Client: The target is a HypC/HybG/HupF family hydrogenase formation chaperone: MCLAIPAKLVEYVDADRNYGKVELGGVRRQVNTSLLVGEDAAEPGDYVLVHVGFALSAISEAEANETLRILEEMGPAYDDELQQIRQSEAMELELVGPDYRKQVTEI

The starting nanobody is: QVQLVESGGGLVQAGGSLRLSCAASGRTFSIQVMAWFRQAPGKEREFVAAVFSDGIINYADSVKGRFTISRDNAKNTVFLQMNSLKPEDTAVYYCAALVIDRDGGRITTKTYWGQGTQVTVSS

Predicted starting complex, target first:
Amino acid sequence: MCLAIPAKLVEYVDADRNYGKVELGGVRRQVNTSLLVGEDAAEPGDYVLVHVGFALSAISEAEANETLRILEEMGPAYDDELQQIRQSEAMELELVGPDYRKQVTEI
Amino acid sequence: QVQLVESGGGLVQAGGSLRLSCAASGRTFSIQVMAWFRQAPGKEREFVAAVFSDGIINYADSVKGRFTISRDNAKNTVFLQMNSLKPEDTAVYYCAALVIDRDGGRITTKTYWGQGTQVTVSS
């Protein structure tokens, strides 16, 4: 139910690809990348949708840019949502694919 | 697909109030953000207010304290209550929806726009 924000996947930080760094607005942050498998797989250089500290799936550069443009017009809401993702507490996840693991990693 | 229809615009004297509505239809559960933008003649489109699917709300500084965005219980309609209207609020008001959805195996994002409703505030 929270905002999903496009960001560029820069690199994976561990061999199992559980974590990766994304870049948005010149700022890099670590996110959980364990969902980027199968049809949702992404490689460094791809844009991904980030939701509650999780990268959900790759999206096209065109979709990412259009989405970011409209979010930037919203100003403080965009910045506040990004800050909440950086500071979000661990969430107990329900079965939502691959079911929001109960060990949500904070950023 | 999402379709947006604005209503409630009109002519009002300065200091008055007006309530805009934006009805969404189609895959409305995929809507992540609903927002109001406005565009006055000869000016660029500007943000007015947004409500996010988690209930977070934001306003442009120029309308803060005067305008209230709200969503009905079904989350298919958003409202913009505009109080203490000024001539500077004269514009076409547009409803927008940011939609994120899975189409087959791929996630997609898209912004949908209504056709706009005119608000005119006379001095």

Consultant: All structures and outcomes here are predictions, untested by experiment.

Client: Numbering each chain sequentially, the first trial changes binder Ala50 to Pro and Asp54 to Ser in CDR2. Ala50 grazes target Met74; Asp54 touches target Cys2, near the like-charged Glu81.

Consultant: The predicted effect is neutral, so the start remains the working design. Pro50 still grazes Met74 and Ser54 hydrogen-bonds to Glu81, but lost CDR3 contacts may offset that gain.

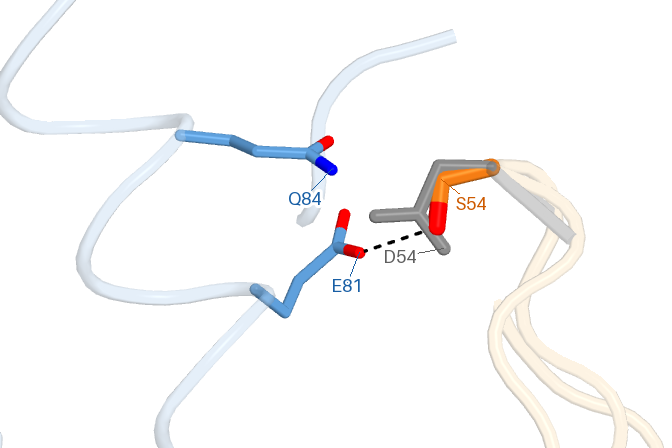
Asp54 to Ser near target Glu81 and Gln84, with the old side chain gray, the new orange and target residues blue. Throughout, dashed lines are the polar contacts of just the one model drawn; the text counts only contacts that most of the models share.

Client: What about Ile56 to Thr in CDR2, with Arg102 to Tyr and Thr111 to Val in CDR3? Ile56 skims target Glu81 and Gln84, Arg102 pairs with target Asp40, and Thr111 brushes target Glu66 and Ile70.

Consultant: The predicted effect is positive, and all three enter the working design. Thr56 meets target Met1, Tyr102 only grazes target Thr105, and Val111 packs against Glu66 and Ile70. Better nonpolar packing may outweigh the lost salt bridge.

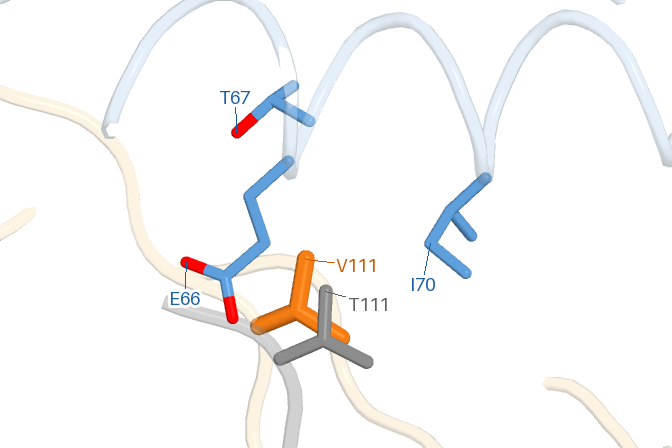
Thr111 to Val beside target Glu66, Thr67 and Ile70.

Client: Next come Asn58 to Asp, Leu98 to Arg, Ile107 to Val and Val111 to Arg. On the target, Asn58 hydrogen-bonds to Met74's backbone, Leu98 touches Thr67 and Leu71, and Val111 covers Glu66 and Ile70. Binder Ile107 touches target Leu56 and bonds to Ser57 through the backbone.

Consultant: Here the predicted effect is strongly negative. No reliable binding arrangement emerges, perhaps because burying charges against the target's nonpolar helix face is costly.

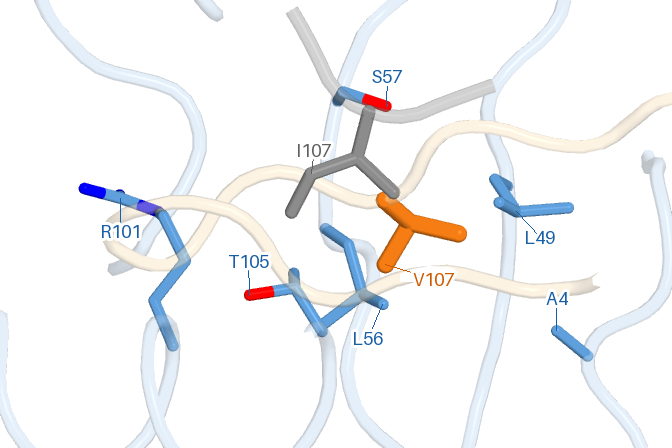
Binder Ile107 to Val, superposed near target Leu49, Leu56 and Ser57.

Client: How do Ala50 to Pro and Asp54 to Ser fare in the current working design? Ala50 still grazes target Met74, while Asp54 rests on target Met1.

Consultant: The predicted effect is neutral, and neither is kept. Pro50 packs against Met74 and Ser54 bonds to target Glu81, but contacts lost with target Met1 and Thr67 may cancel the benefit.

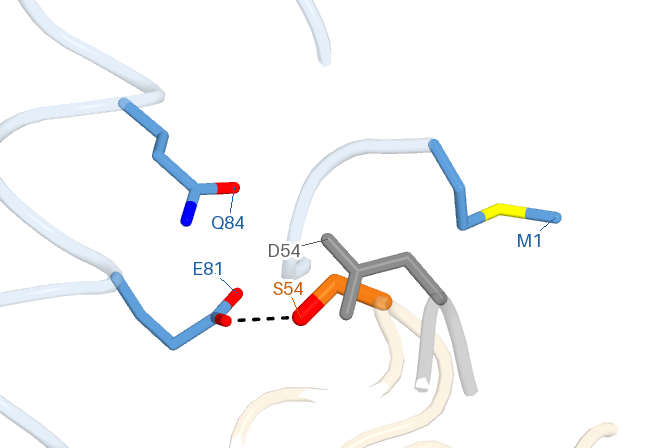
Asp54 to Ser among target Met1, Glu81 and Gln84.

Client: And Asp54 to Glu, Thr108 to Ile and Val111 to Ile? On the target, Asp54 touches Met1, Thr108 hydrogen-bonds to Glu63, and Val111 lies against Glu66 and Ile70.

Consultant: Together they have a strongly negative predicted effect. Ile111 keeps both contacts, but Glu54 and Ile108 only skim the target. Losing the hydroxyl that bonded to Glu63 is a plausible cause.

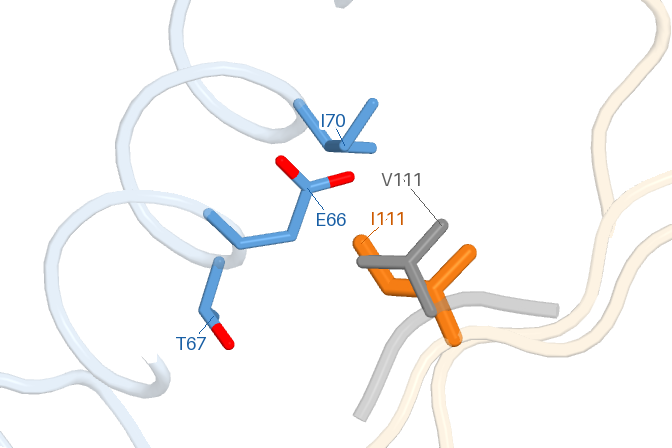
Val111 to Ile beside target Glu66, Thr67 and Ile70.

Client: Consider Phe29 to Asn and Gln32 to Gly in CDR1, plus Arg106 to Lys and Thr109 to Ser. Phe29 brushes the target's tail. Gln32 packs on target Leu3 and bonds to Ala4's backbone, Arg106 pairs with target Glu63, and Thr109 touches target Leu49 and bonds to Thr67.

Consultant: The predicted effect is sharply negative. Asn29 has no stable contact, Gly32 grazes Leu3, Lys106 bonds to target Ala58's backbone instead, and Ser109 retains only Leu49. Several polar anchors vanish together, which probably explains the drop.

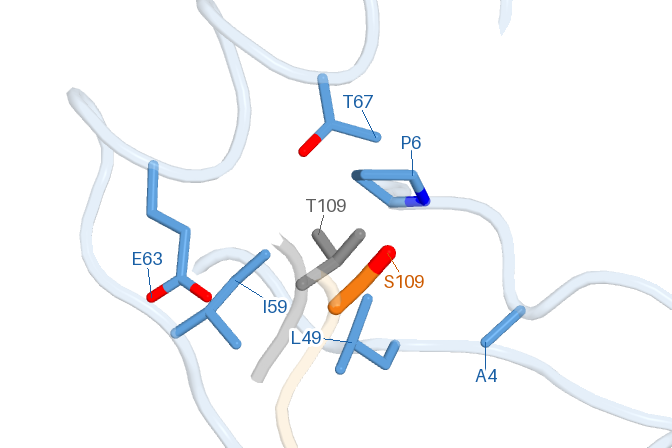
Thr109 to Ser near target Leu49, Glu63 and Thr67.

Client: What of Phe29 to Trp, Ala35 to Asp, Phe52 to Leu and Ile100 to Pro? On the target, Phe29 skims the tail, Ala35 grazes Met74, Phe52 covers Met1, Leu3 and Ala77, and Ile100 touches Ala4.

Consultant: This set's predicted effect is strongly negative, with no dependable placement. A charge beside Met74, a missing aromatic ring or a proline constraining CDR3 could each contribute.

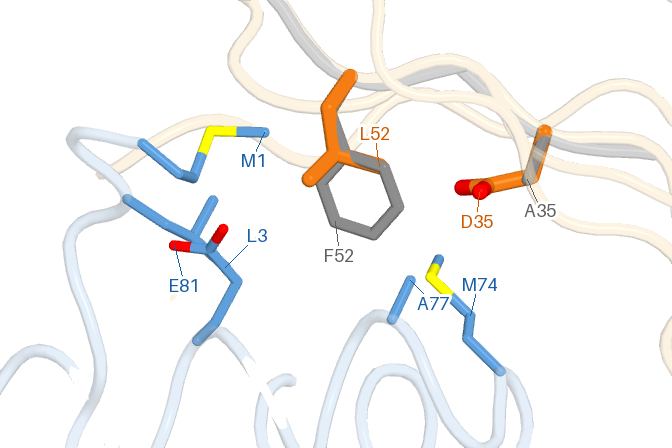
Phe52 to Leu and Ala35 to Asp, superposed near target Met1, Leu3 and Met74.

Client: Take Ala35 to Val, Ala50 to Pro, Thr56 to Val and Asn58 to Tyr. Both alanines graze target Met74, Asn58 bonds to its backbone, and Thr56 touches target Met1.

Consultant: The predicted effect is positive, so the working design takes all four. Val35 and Pro50 pack around Met74, Val56 keeps Met1, and Tyr58 spans target Met1 and Ala77 while hydrogen-bonding to Asp80. Fuller hydrophobic coverage probably helps, though Pro50 brought no net gain alongside Ser54.

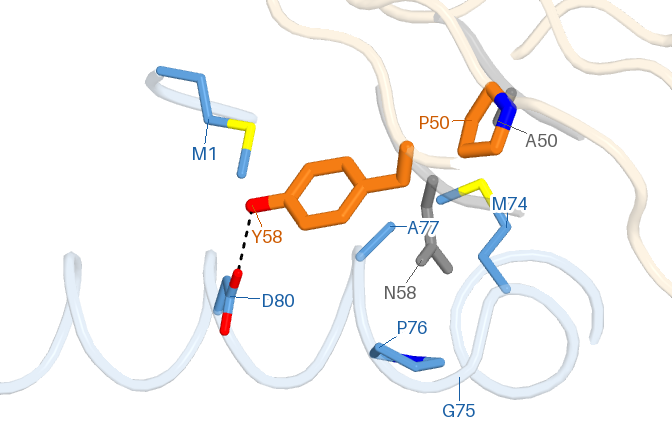
Asn58 to Tyr and Ala50 to Pro around target Met1, Met74, Ala77 and Asp80.

Client: Now CDR3 gets Tyr102 to Phe, Arg106 to Lys and Ile107 to Thr. On the target, Tyr102 brushes Thr105 and Arg106 bonds to Ala58 and Glu63. Binder Ile107 contacts target Leu56 and Ser57.

Consultant: That gives a negative predicted effect. Thr107 preserves both contacts, but Phe102 has no steady partner and Lys106 loses both bonds. Lysine may lack the reach and multiple bonding sites of arginine.

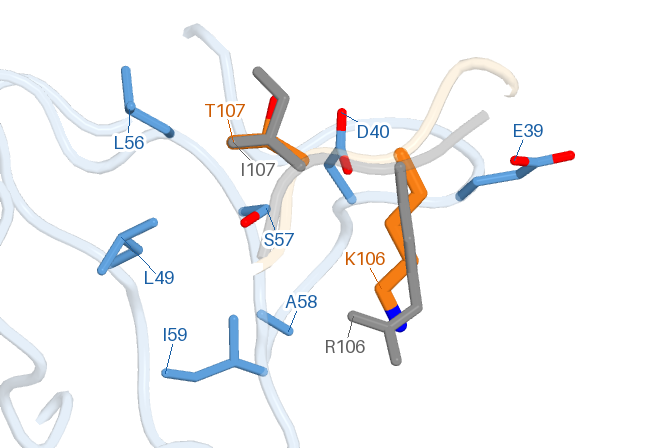
Binder Ile107 to Thr and Arg106 to Lys near target Asp40, Leu56, Ser57 and Ala58.

Client: What happens with Phe52 to Met and Thr109 to Arg? Phe52 covers target Met1, Leu3 and Ala77; Thr109 sits against target Leu49 and bonds to Thr67.

Consultant: The predicted effect is heavily negative, leaving the binder's position uncertain. Arginine may be too large for threonine's niche, and flexible methionine may replace a flat ring poorly.

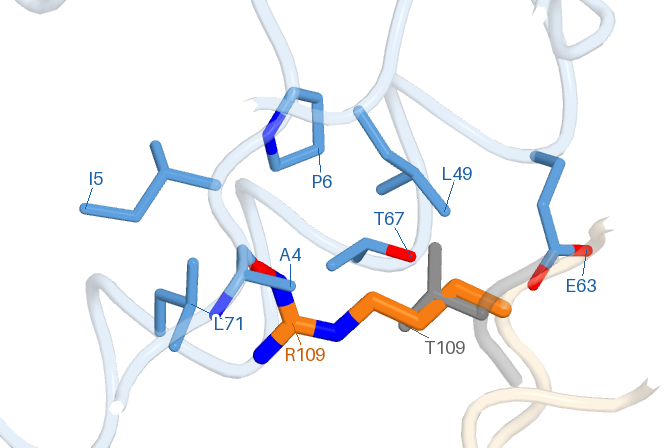
Thr109 to Arg among target Pro6, Leu49, Glu63 and Thr67.

Client: And Pro50 to Leu with Ile100 to Leu? They touch target Met74 and Ala4, respectively.

Consultant: Their predicted effect is negative. Both keep their partners, with Leu50 adding target Ala77 and Leu100 adding target Thr105, yet binder Gln32, Thr108 and Val111 lose contacts. The new shapes may shift the fit elsewhere.

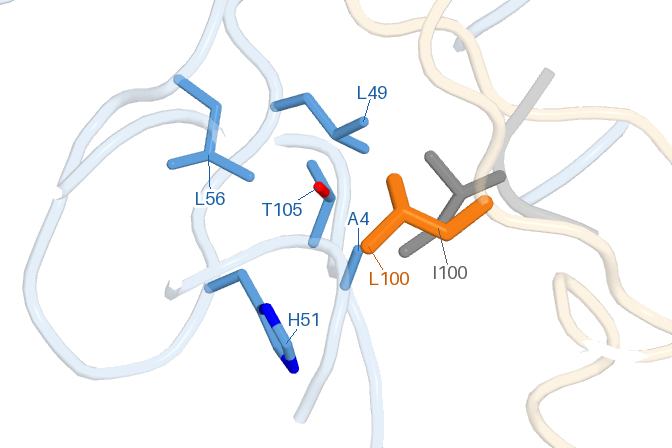
Ile100 to Leu near target Ala4, Leu49 and Thr105.

Client: How about Tyr58 to Leu and Leu98 to Arg? Tyr58 contacts target Met1, Ala77 and Asp80, and Leu98 lies on target Ile70 and Leu71.

Consultant: A strongly negative effect is predicted, without a trustworthy complex. Both trials containing Arg98 end this way, suggesting that charge suits this hydrophobic patch poorly, though losing the tyrosine may also matter.

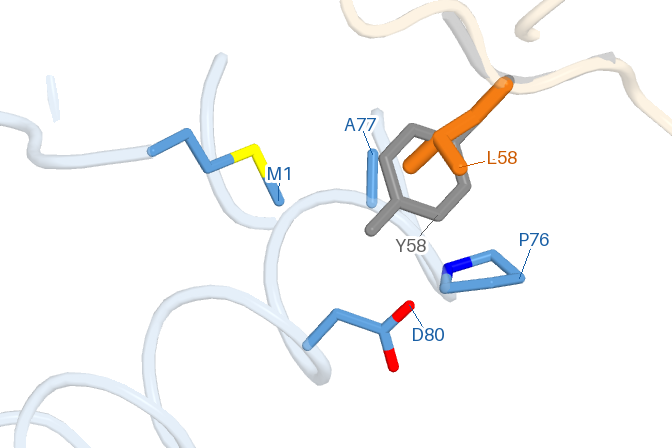
Tyr58 to Leu, superposed near target Met1, Pro76, Ala77 and Asp80.

Client: Suppose we change Leu98 to Ile and Lys110 to Arg. Leu98 touches target Ile70 and Leu71, while Lys110 skims target Glu66 and Thr67.

Consultant: The predicted effect is positive, and both join the working design. Ile98 adds Thr67 to its packing, and Arg110 forms a salt bridge with target Glu63. Each plausibly suits its part of the helix, one nonpolar and the other acidic, but their contributions cannot be separated.

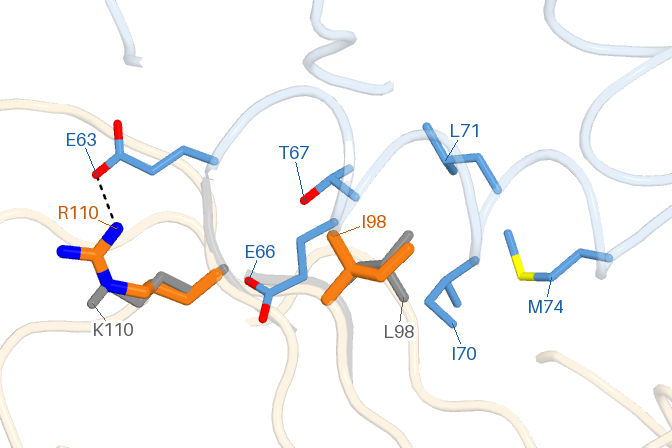
Leu98 to Ile and Lys110 to Arg along target Glu63, Thr67, Ile70 and Leu71.

Client: Then Tyr58 to Ala and Ile100 to Thr? Tyr58 now rests on target Pro76 and Ala77, and Ile100 on the target's Ile107.

Consultant: The predicted effect is markedly negative. Ala58 merely brushes Ala77, Thr100 grazes target Ala4 and Thr105, and other contacts with target Leu3 and Met74 disappear. The smaller side chains probably bury too little nonpolar surface.

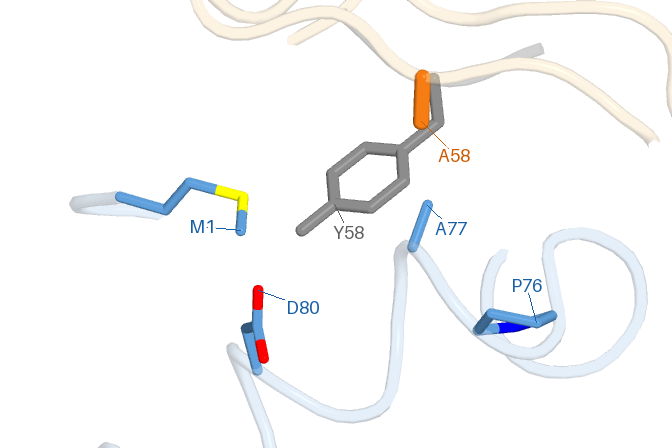
Tyr58 to Ala near target Pro76, Ala77 and Asp80.

Client: What about Val35 to Tyr and Thr109 to Tyr? Val35 touches target Met74; Thr109 contacts target Leu49 and Thr67.

Consultant: For this pair the predicted effect is strongly negative. No convincing complex forms, possibly because bulky rings overfill spaces suited to small branched residues.

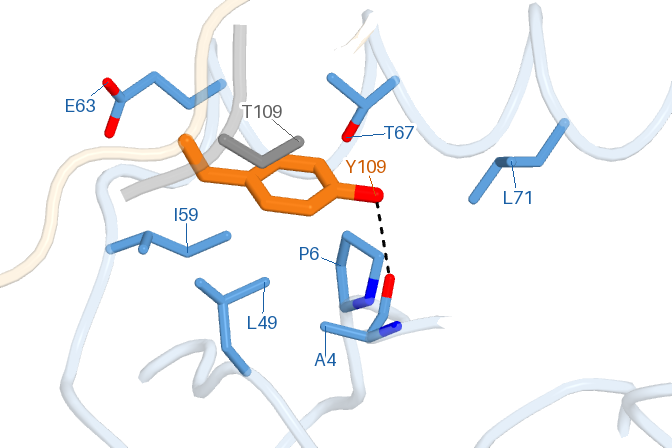
Thr109 to Tyr among target Pro6, Leu49, Thr67 and Leu71.

Client: And Ile100 to Lys, Arg106 to Asn, Thr108 to Leu and Arg110 to Tyr? Ile100 touches the target's Ile107, and the other three all bond to target Glu63.

Consultant: The predicted effect is severely negative, with no reliable docking arrangement. Removing three partners of Glu63 is a likely reason, and Lys100 also puts charge at a nonpolar contact.

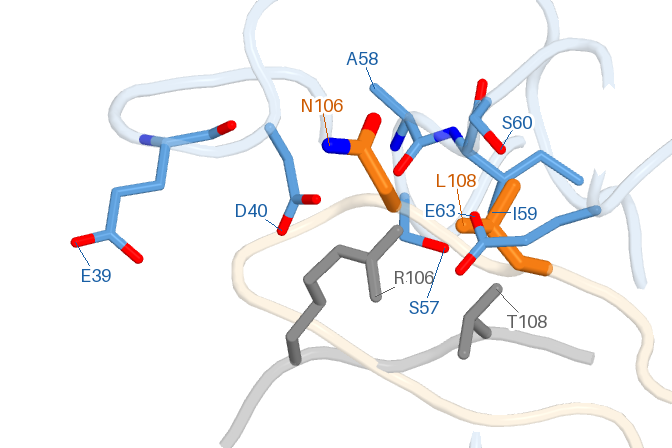
Thr108 to Leu and Arg106 to Asn, superposed near target Ala58, Ile59 and Glu63.

Client: Which design is best overall?

Consultant: The working design that gained Ile98 and Arg110, whose predicted interface is confident and far better than the starting one: QVQLVESGGGLVQAGGSLRLSCAASGRTFSIQVMVWFRQAPGKEREFVAPVFSDGVIYYADSVKGRFTISRDNAKNTVFLQMNSLKPEDTAVYYCAAIVIDYDGGRITTRVYWGQGTQVTVSS

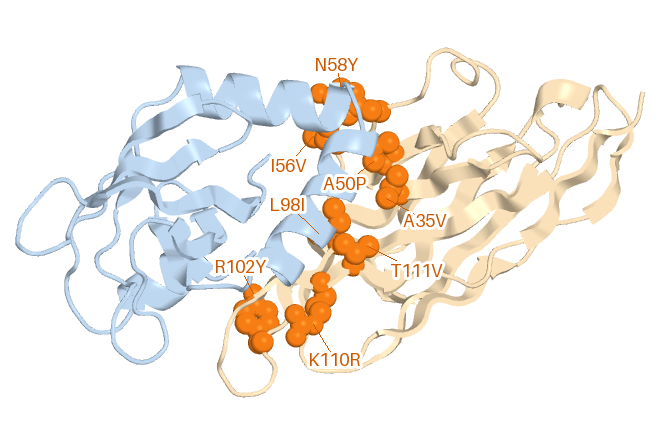
The final complex, with the target pale blue, the binder pale orange and side chains that differ from the start as orange spheres.

Client: What does this target want from a binder?

Consultant: The predictions favor hydrophobic coverage with polar anchors, although grouped substitutions leave individual credit uncertain. Target Met74 is enclosed by binder Val33, Val35, Phe47 and Pro50. The target helix around Thr67, Ile70 and Leu71 suits branched, nonpolar residues such as binder Ile98 and Val111. Aromatic rings at binder 52 and 58 cover target Met1, Leu3, Pro76 and Ala77, and isoleucine is preferred at binder 100.

For anchors, the predictions favor binder Arg106, Thr108 and Arg110 around target Glu63, binder Thr109 bonding to target Thr67, and binder Gln32 bonding to target Ala4's backbone. They argue against charge at binder 35 or 98, bulky residues at 35 or 109, smaller replacements for the two aromatics, and substitutions that strip Glu63 of its partners.